# Designing a minibinder for a WYL domain-containing protein

The target is a WYL domain-containing protein from Bacillota.

Target sequence: MLRVSNQKDNNDDIKIKRLYADDVGICGKVIIIQNAMNKNVNVKIRYNSKQEILNKEIPPVKIVKFIDKNLFYLISIENGELAYYRINRIIDIKLTKTKSIVSDEDLKLLDIFDYGYHICNRH

Starting binder sequence: SEEYVKLLKKLMEAFKGNREAFREIIAKMYKMFKKSGIDDPEDLEEYITNTIKFLLDLIKEEQQ

Predicted complex (target, then binder):
Amino acid sequence: MLRVSNQKDNNDDIKIKRLYADDVGICGKVIIIQNAMNKNVNVKIRYNSKQEILNKEIPPVKIVKFIDKNLFYLISIENGELAYYRINRIIDIKLTKTKSIVSDEDLKLLDIFDYGYHICNRH
Amino acid sequence: SEEYVKLLKKLMEAFKGNREAFREIIAKMYKMFKKSGIDDPEDLEEYITNTIKFLLDLIKEEQQ
């Protein structure tokens, strides 16, 4: 029966698994989204909502990571409301040349993230 | 660029000499960015550089 490796070996395995799993895909999508936000342009996404595959063009306004889970979300504002997209469920993403149109008033909706708000699947 | 090469070396060290896995990860970044519409070689290098910086930052956070 093979023994489980020591804690040092487990940490090295965890780092390698993070680089091989979906982490590279998530990190690359975060970089694409950051560039879209810097250029103030929409992104086109194909998104797995669990009920259906969504194809949407959305204005990216923020990326959040929730502390109690290693989850990254893309935040958009659509029709005056916050929209949340889990980045690991984004199948495809493309930059567009379409300027993002989000009012300064609607951007105030992002203030909730200044209070350390958590969004998780626990409930 | 010099920054790009330096970051590639740091990432390869995280792979503990697994050169095949390292090349596969770089190829996946390249393919993903091209599929996302980033075709210009200078843009591709910039996006890959920033992805590597982000990955290295995540690794550093885990070590704390």

All structures and effects described here are computed predictions, not measurements, and real binding may differ.

## Round 1: p.Met29Leu

With p.Met29Leu, the modelled interaction gets stronger. Binder position 29, in helix 2, touches target Val24 before and after, so branched, less flexible leucine may simply fit this hydrophobic spot better. Binder Thr51 gains contact with target Gly28, while binder Phe15 loses target Tyr20. The variant becomes the template, the best design so far and the basis for further edits.

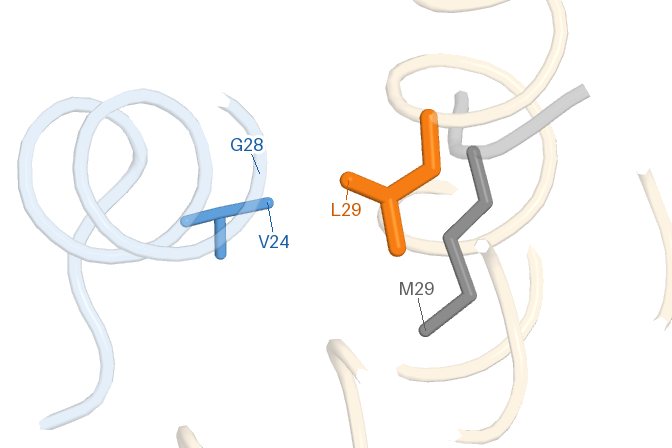
The p.Met29Leu site beside target Val24 and Gly28, with the old side chain gray, the new one orange and target residues blue. Only one of the repeated predictions is pictured each time, with dashes for its possible hydrogen bonds; only those that persist from model to model count as bonds in the text.

## Round 2: p.Ile38Pro

The edit p.Ile38Pro is predicted to impair binding severely. Binder Ile38, in the loop between helices 2 and 3, rests against target Ile32 and Leu95; with proline, no reliable complex emerges. Proline probably removes hydrophobic cover and restricts the loop's shape. The template keeps isoleucine.

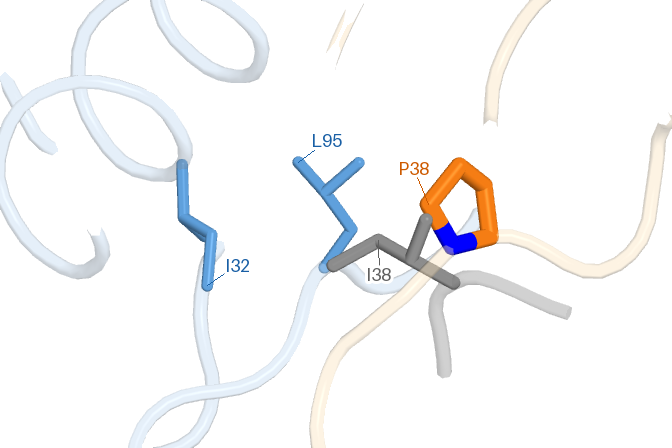
The p.Ile38Pro site with target Ile32 and Leu95.

## Round 3: p.Leu29Gln/p.Tyr47Val/p.Asn50Met

Predicted affinity decreases sharply with p.Leu29Gln/p.Tyr47Val/p.Asn50Met, and the edits are dropped. In the template, binder Leu29 meets target Val24, while in helix 3 Tyr47 covers target Ile31, Ile32 and Asn35, and Asn50 touches target Ile31. The variant cannot be placed with confidence. Polar glutamine against valine is a plausible cause, but no edit is isolated.

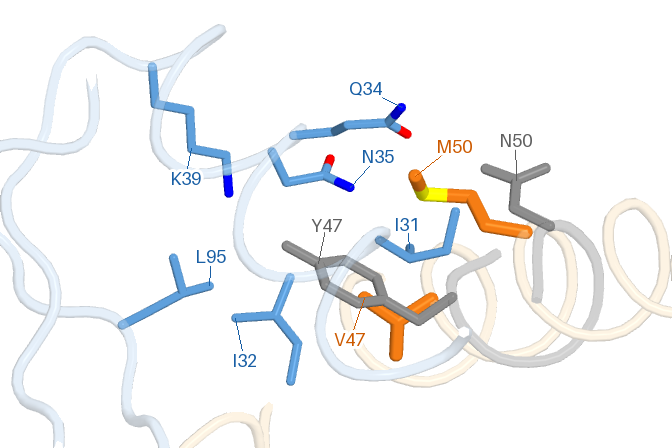
The p.Tyr47Val/p.Asn50Met edits overlaid on the template's pose, near target Ile31, Ile32 and Asn35.

## Round 4: p.Phe15Leu

Predicted binding is greatly reduced by p.Phe15Leu, so the template stands. Binder Phe15, in helix 1, lies against target Ile16 at this stage, and the leucine variant has no dependable binding position. That contact hardly explains such a large effect from a conservative swap.

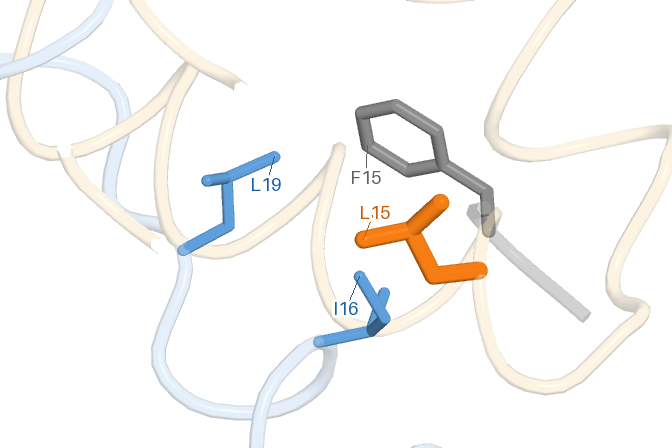
The p.Phe15Leu edit overlaid on the template's pose, beside target Ile16 and Leu19.

## Round 5: p.Leu29Asn/p.Lys35Glu/p.Glu62Leu

With p.Leu29Asn/p.Lys35Glu/p.Glu62Leu, the modelled interaction gets much weaker, and nothing is kept. The template's Leu29 touches target Val24, its Lys35 forms a salt bridge with target Asp92, and its Glu62 has no steady partner. The variant's placement is uncertain. Either polar asparagine beside the valine or a negative charge facing the aspartate could be responsible.

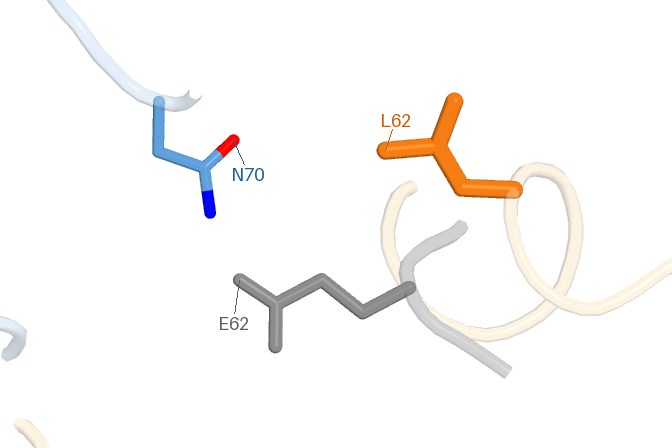
The p.Glu62Leu edit overlaid on the template's pose, near target Asn70.

## Round 6: p.Leu29Tyr/p.Phe33Met/p.Leu55Thr

The combination p.Leu29Tyr/p.Phe33Met/p.Leu55Thr is predicted to impair binding heavily and is discarded. It replaces binder residues that all face one target helix: Leu29 at Val24, Phe33 at Gly28 and Ile32, and Leu55 at Cys27. No convincing complex remains. Tyrosine may crowd its site, while methionine and threonine may cover theirs less well.

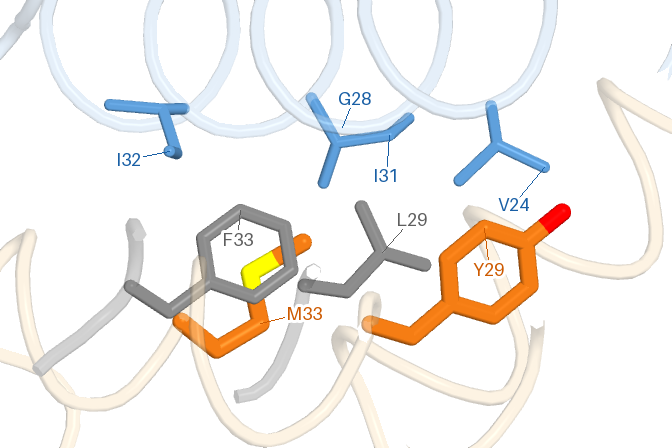
The p.Leu29Tyr/p.Phe33Met sites with target Val24, Gly28, Ile31 and Ile32.

## Round 7: p.Gln63Trp

Predicted affinity decreases with p.Gln63Trp. Binder Gln63, near the C-terminus, has no steady target contact, whereas tryptophan reaches target Lys15 and Ile16. Binder Met32 and Leu55 also gain contacts, but Thr51 loses target Gly28 and Leu58 loses target Phe72. A bulky group at the edge may shift the binder at the center's expense. The template is retained.

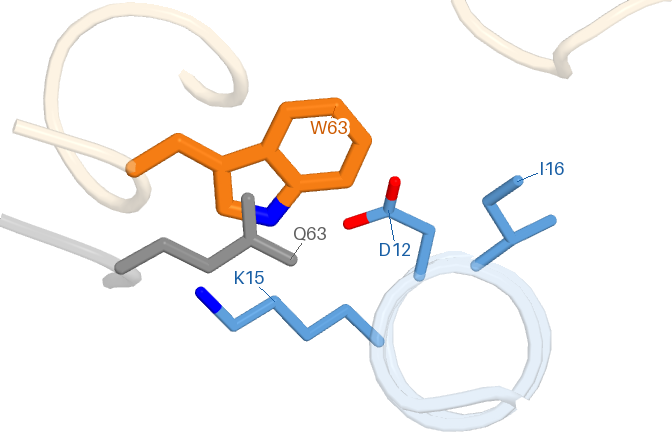
The p.Gln63Trp site with target Asp12, Lys15 and Ile16.

## Round 8: p.Ser36Ala/p.Tyr47Ser/p.Phe54Met

Predicted binding is improved by p.Ser36Ala/p.Tyr47Ser/p.Phe54Met, which gives the new template. Binder Ala36 gives up serine's hydrogen bond to the backbone of target Ile93, but touches target Ile32 and keeps the backbone hydrogen bond with target Leu95. Binder Ser47 trades tyrosine's broad contact for a hydrogen bond to target Asn35. Binder Met54, like the phenylalanine, meets target Cys27, Val30 and Phe72.

Elsewhere, binder Phe33 reaches target Ile31, binder Ile38 reaches target Asn35, and binder Asp43 forms a salt bridge with target Lys39, although the Thr51 contact with target Gly28 and the Leu58 contact with target Phe72 disappear. Smaller side chains may let the helices settle differently, but no single edit can take the credit.

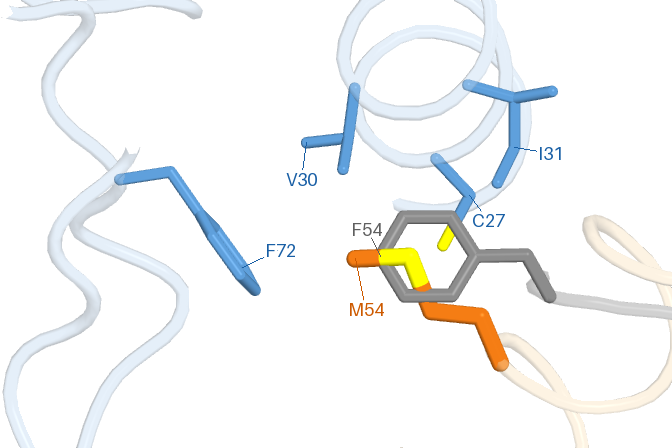
The p.Phe54Met site with target Cys27, Val30, Ile31 and Phe72.

## Round 9: p.Glu61Asp

After p.Glu61Asp, predicted binding is essentially unchanged. Binder Glu61 forms a salt bridge with target Lys65, which the shorter aspartate does not maintain. This suggests that the pair contributes little, as is common for charges near solvent. The template keeps glutamate.

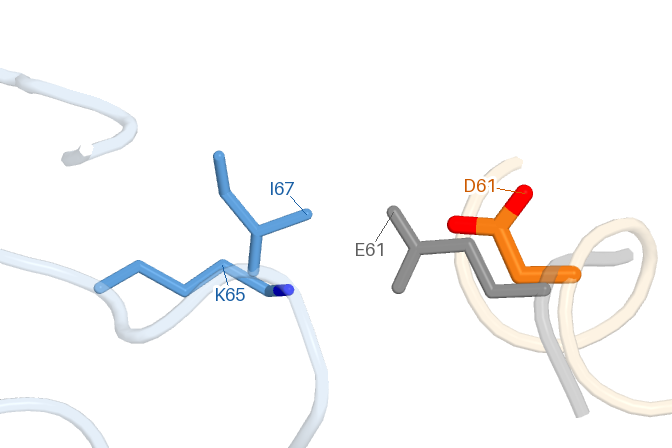
The p.Glu61Asp site with target Lys65 and Ile67.

## Round 10: p.Thr51Gly

Predicted affinity increases with p.Thr51Gly, and the edit joins the template. Binder Thr51 sits against target Cys27, whereas glycine only grazes Cys27 and Ile31. Binder Leu58 regains target Phe72, while binder Asn50 loses target Ile31. Glycine usually destabilizes a helix, but here removing a branched side chain may let helix 3 sit more comfortably against the target.

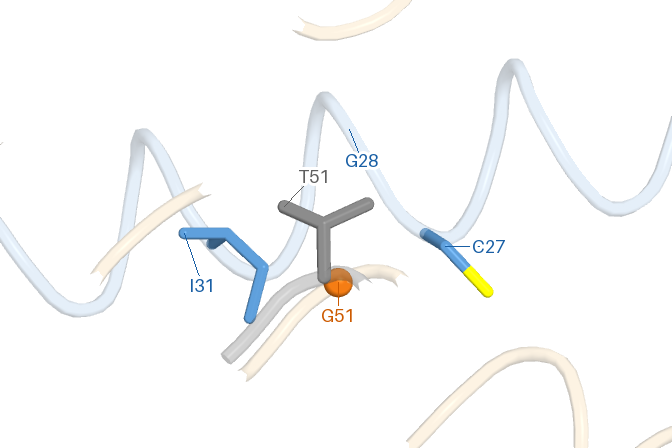
The p.Thr51Gly site with target Cys27, Gly28 and Ile31.

## Round 11: p.Glu62Lys

The edit p.Glu62Lys leaves predicted affinity about the same. Binder Glu62 lies near the like charge of target Asp23; lysine forms a salt bridge there and leans against target Tyr20. The chemistry looks favorable, and the contacts do not explain the lack of gain. The template stays as it is.

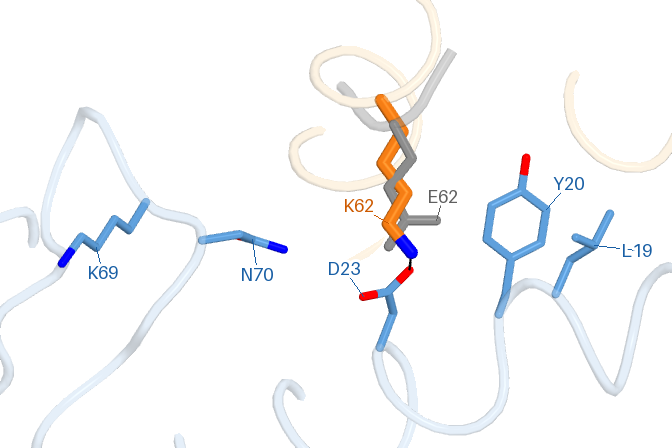
The p.Glu62Lys site with target Leu19, Tyr20 and Asp23.

## Round 12: p.Ser47Phe/p.Leu58Lys/p.Glu62His

The modelled interaction gets far weaker with p.Ser47Phe/p.Leu58Lys/p.Glu62His, which is set aside. In the template, Ser47 hydrogen-bonds to target Asn35, Leu58 touches target Asp23, Cys27 and Phe72, and Glu62 sits near target Asp23. The variant finds no trustworthy arrangement. Phenylalanine cannot make serine's hydrogen bond, and lysine brings charge to a partly hydrophobic site; either could matter.

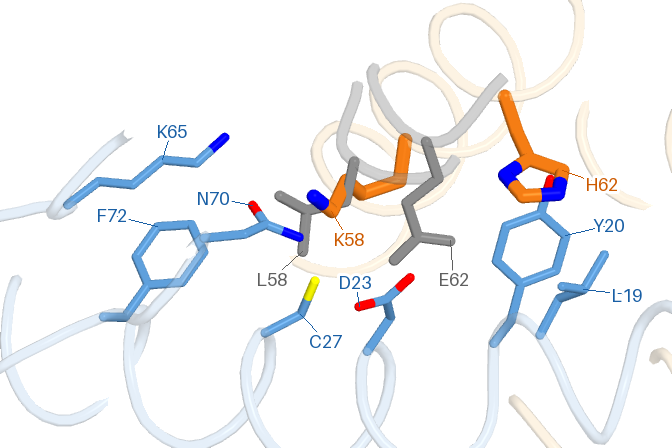
The p.Leu58Lys/p.Glu62His sites with target Tyr20, Asp23, Cys27 and Phe72.

## Round 13: p.Phe15Leu/p.Leu58Met/p.Glu62Lys

Together, p.Phe15Leu/p.Leu58Met/p.Glu62Lys are predicted to improve binding, and all enter the template. Binder Phe15 has no steady contact by now, but Leu15 reaches target Tyr20. Binder Met58 keeps target Asp23 and exchanges Cys27 and Phe72 for Ile26. Binder Lys62 replaces repulsion from target Asp23 with a salt bridge, touches target Tyr20 and hydrogen-bonds to the backbone of target Leu19. Binder Asn18 gains target Ile16, while binder Leu55 loses target Cys27.

Alone, p.Phe15Leu sharply reduces predicted binding on an earlier template, and p.Glu62Lys is neutral. Their value therefore seems to depend on context, and p.Leu58Met is never tested separately.

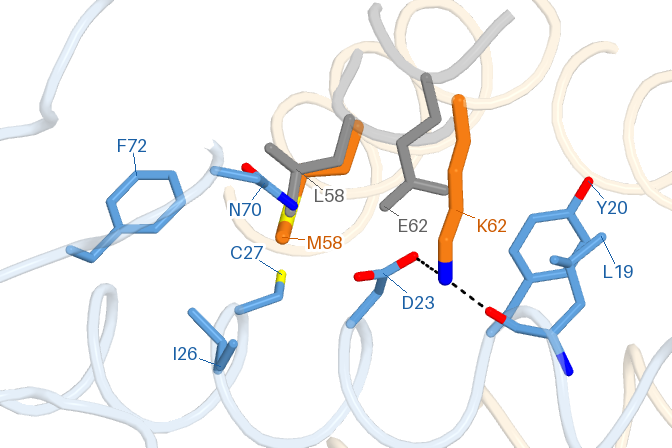
The p.Leu58Met/p.Glu62Lys sites with target Leu19, Tyr20, Asp23 and Ile26.

## Round 14: p.Ala36Ile

Predicted affinity decreases steeply with p.Ala36Ile, so alanine stays. Binder Ala36 touches target Ile32 and shares a backbone hydrogen bond with target Leu95; the isoleucine variant cannot be docked reliably. Serine and alanine both fit here, suggesting that this close backbone approach leaves no room for a bulky branch.

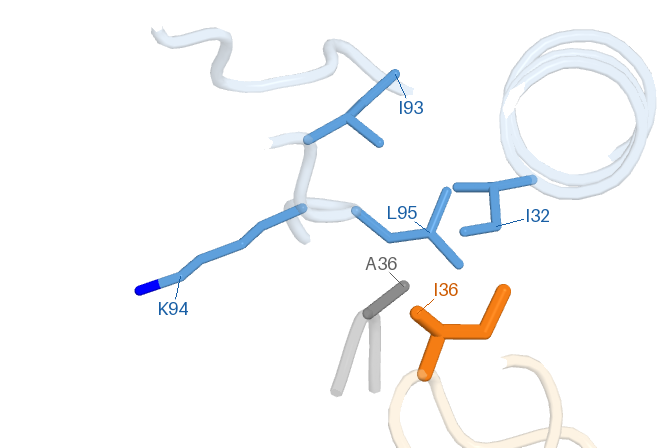
The p.Ala36Ile site with target Ile32, Ile93, Lys94 and Leu95.

## Round 15: p.Ala14Lys/p.Leu15His/p.Leu55Phe

With p.Ala14Lys/p.Leu15His/p.Leu55Phe, predicted binding is reduced, and the template holds. Binder position 14 has no steady contact either way, and His15 loses leucine's contact with target Tyr20. Binder Phe55 adds target Tyr20 and Cys27 to Asp23 and Val24. However, hydrogen bonds vanish between binder Asn18 and target Asp13, and between binder Lys62 and the target Leu19 backbone. These losses may outweigh the ring's wider reach.

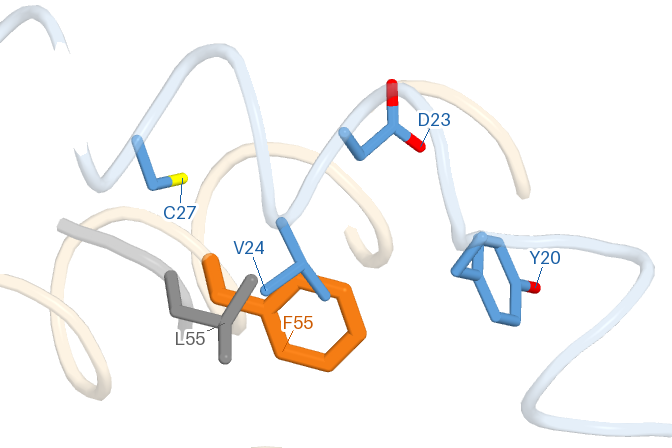
The p.Leu55Phe site with target Tyr20, Asp23, Val24 and Cys27.

## Round 16: p.Met12Ile/p.Met32Gln/p.Glu42Lys

Predicted binding is about the same with p.Met12Ile/p.Met32Gln/p.Glu42Lys, and the edits are not adopted. Binder positions 12 and 42 have no steady target contact before or after. Binder Met32 lies across target Gly25, Gly28 and Lys29, whereas glutamine hydrogen-bonds to the backbone of target Val24, perhaps an even trade.

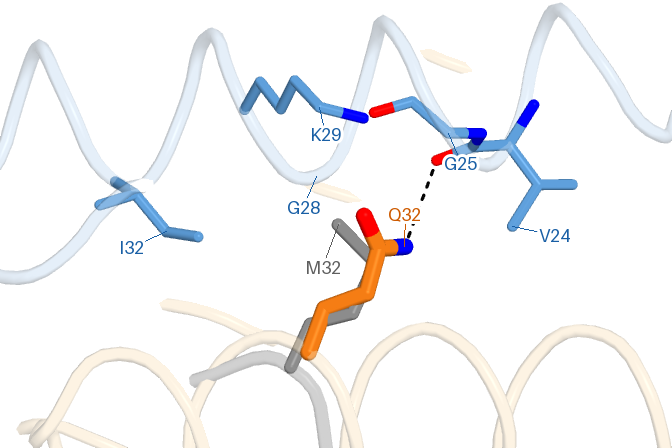
The p.Met32Gln site with target Val24, Gly25, Gly28 and Lys29.

## The final design

The best design is the template from round 13, carrying p.Phe15Leu/p.Met29Leu/p.Ser36Ala/p.Tyr47Ser/p.Thr51Gly/p.Phe54Met/p.Leu58Met/p.Glu62Lys. Its predicted binding is greatly improved over the start, and its interface is modelled with confidence.

Final binder sequence: SEEYVKLLKKLMEALKGNREAFREIIAKLYKMFKKAGIDDPEDLEESITNGIKMLLDMIKEKQQ

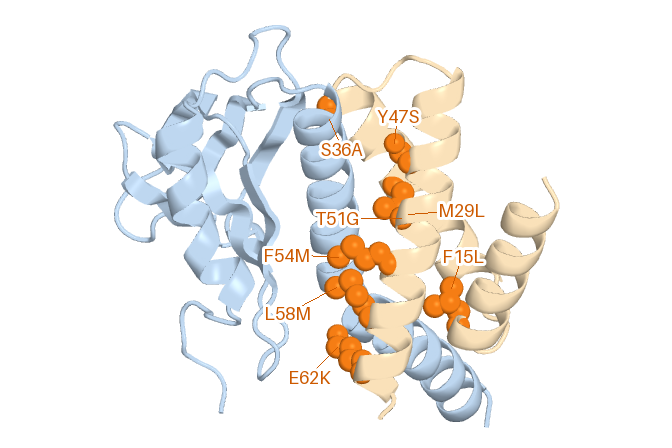
The final complex, with the target pale blue, the binder pale orange and side chains that differ from the start as orange spheres.

## What this target wants from a binder

The predictions favor hydrophobic cover along the target surface from Tyr20 to Ile32, supplied mainly by binder helices 2 and 3. Binder Leu29, Ile25 and Leu55 meet target Val24, binder Phe33 and Ile38 cover target Ile32, and binder Met54 reaches target Cys27, Val30 and Phe72. They also favor small residues at close approaches: binder Ala36 near target Leu95, and binder Gly51 opposite target Cys27.

Around this core, the favored design has binder Ser47 at target Asn35, Asp43 at target Lys39, Lys62 at target Asp23, Met58 at target Ile26 and Leu15 at target Tyr20. These contacts arise through combined edits, so their individual worth is uncertain. The binder's salt bridge to target Lys65 appears dispensable.

The predictions disfavor proline at binder position 38, isoleucine at 36 and tryptophan at 63. More tentatively, since the evidence comes from combinations, they argue against polar or aromatic residues at 29 and lysine at 58.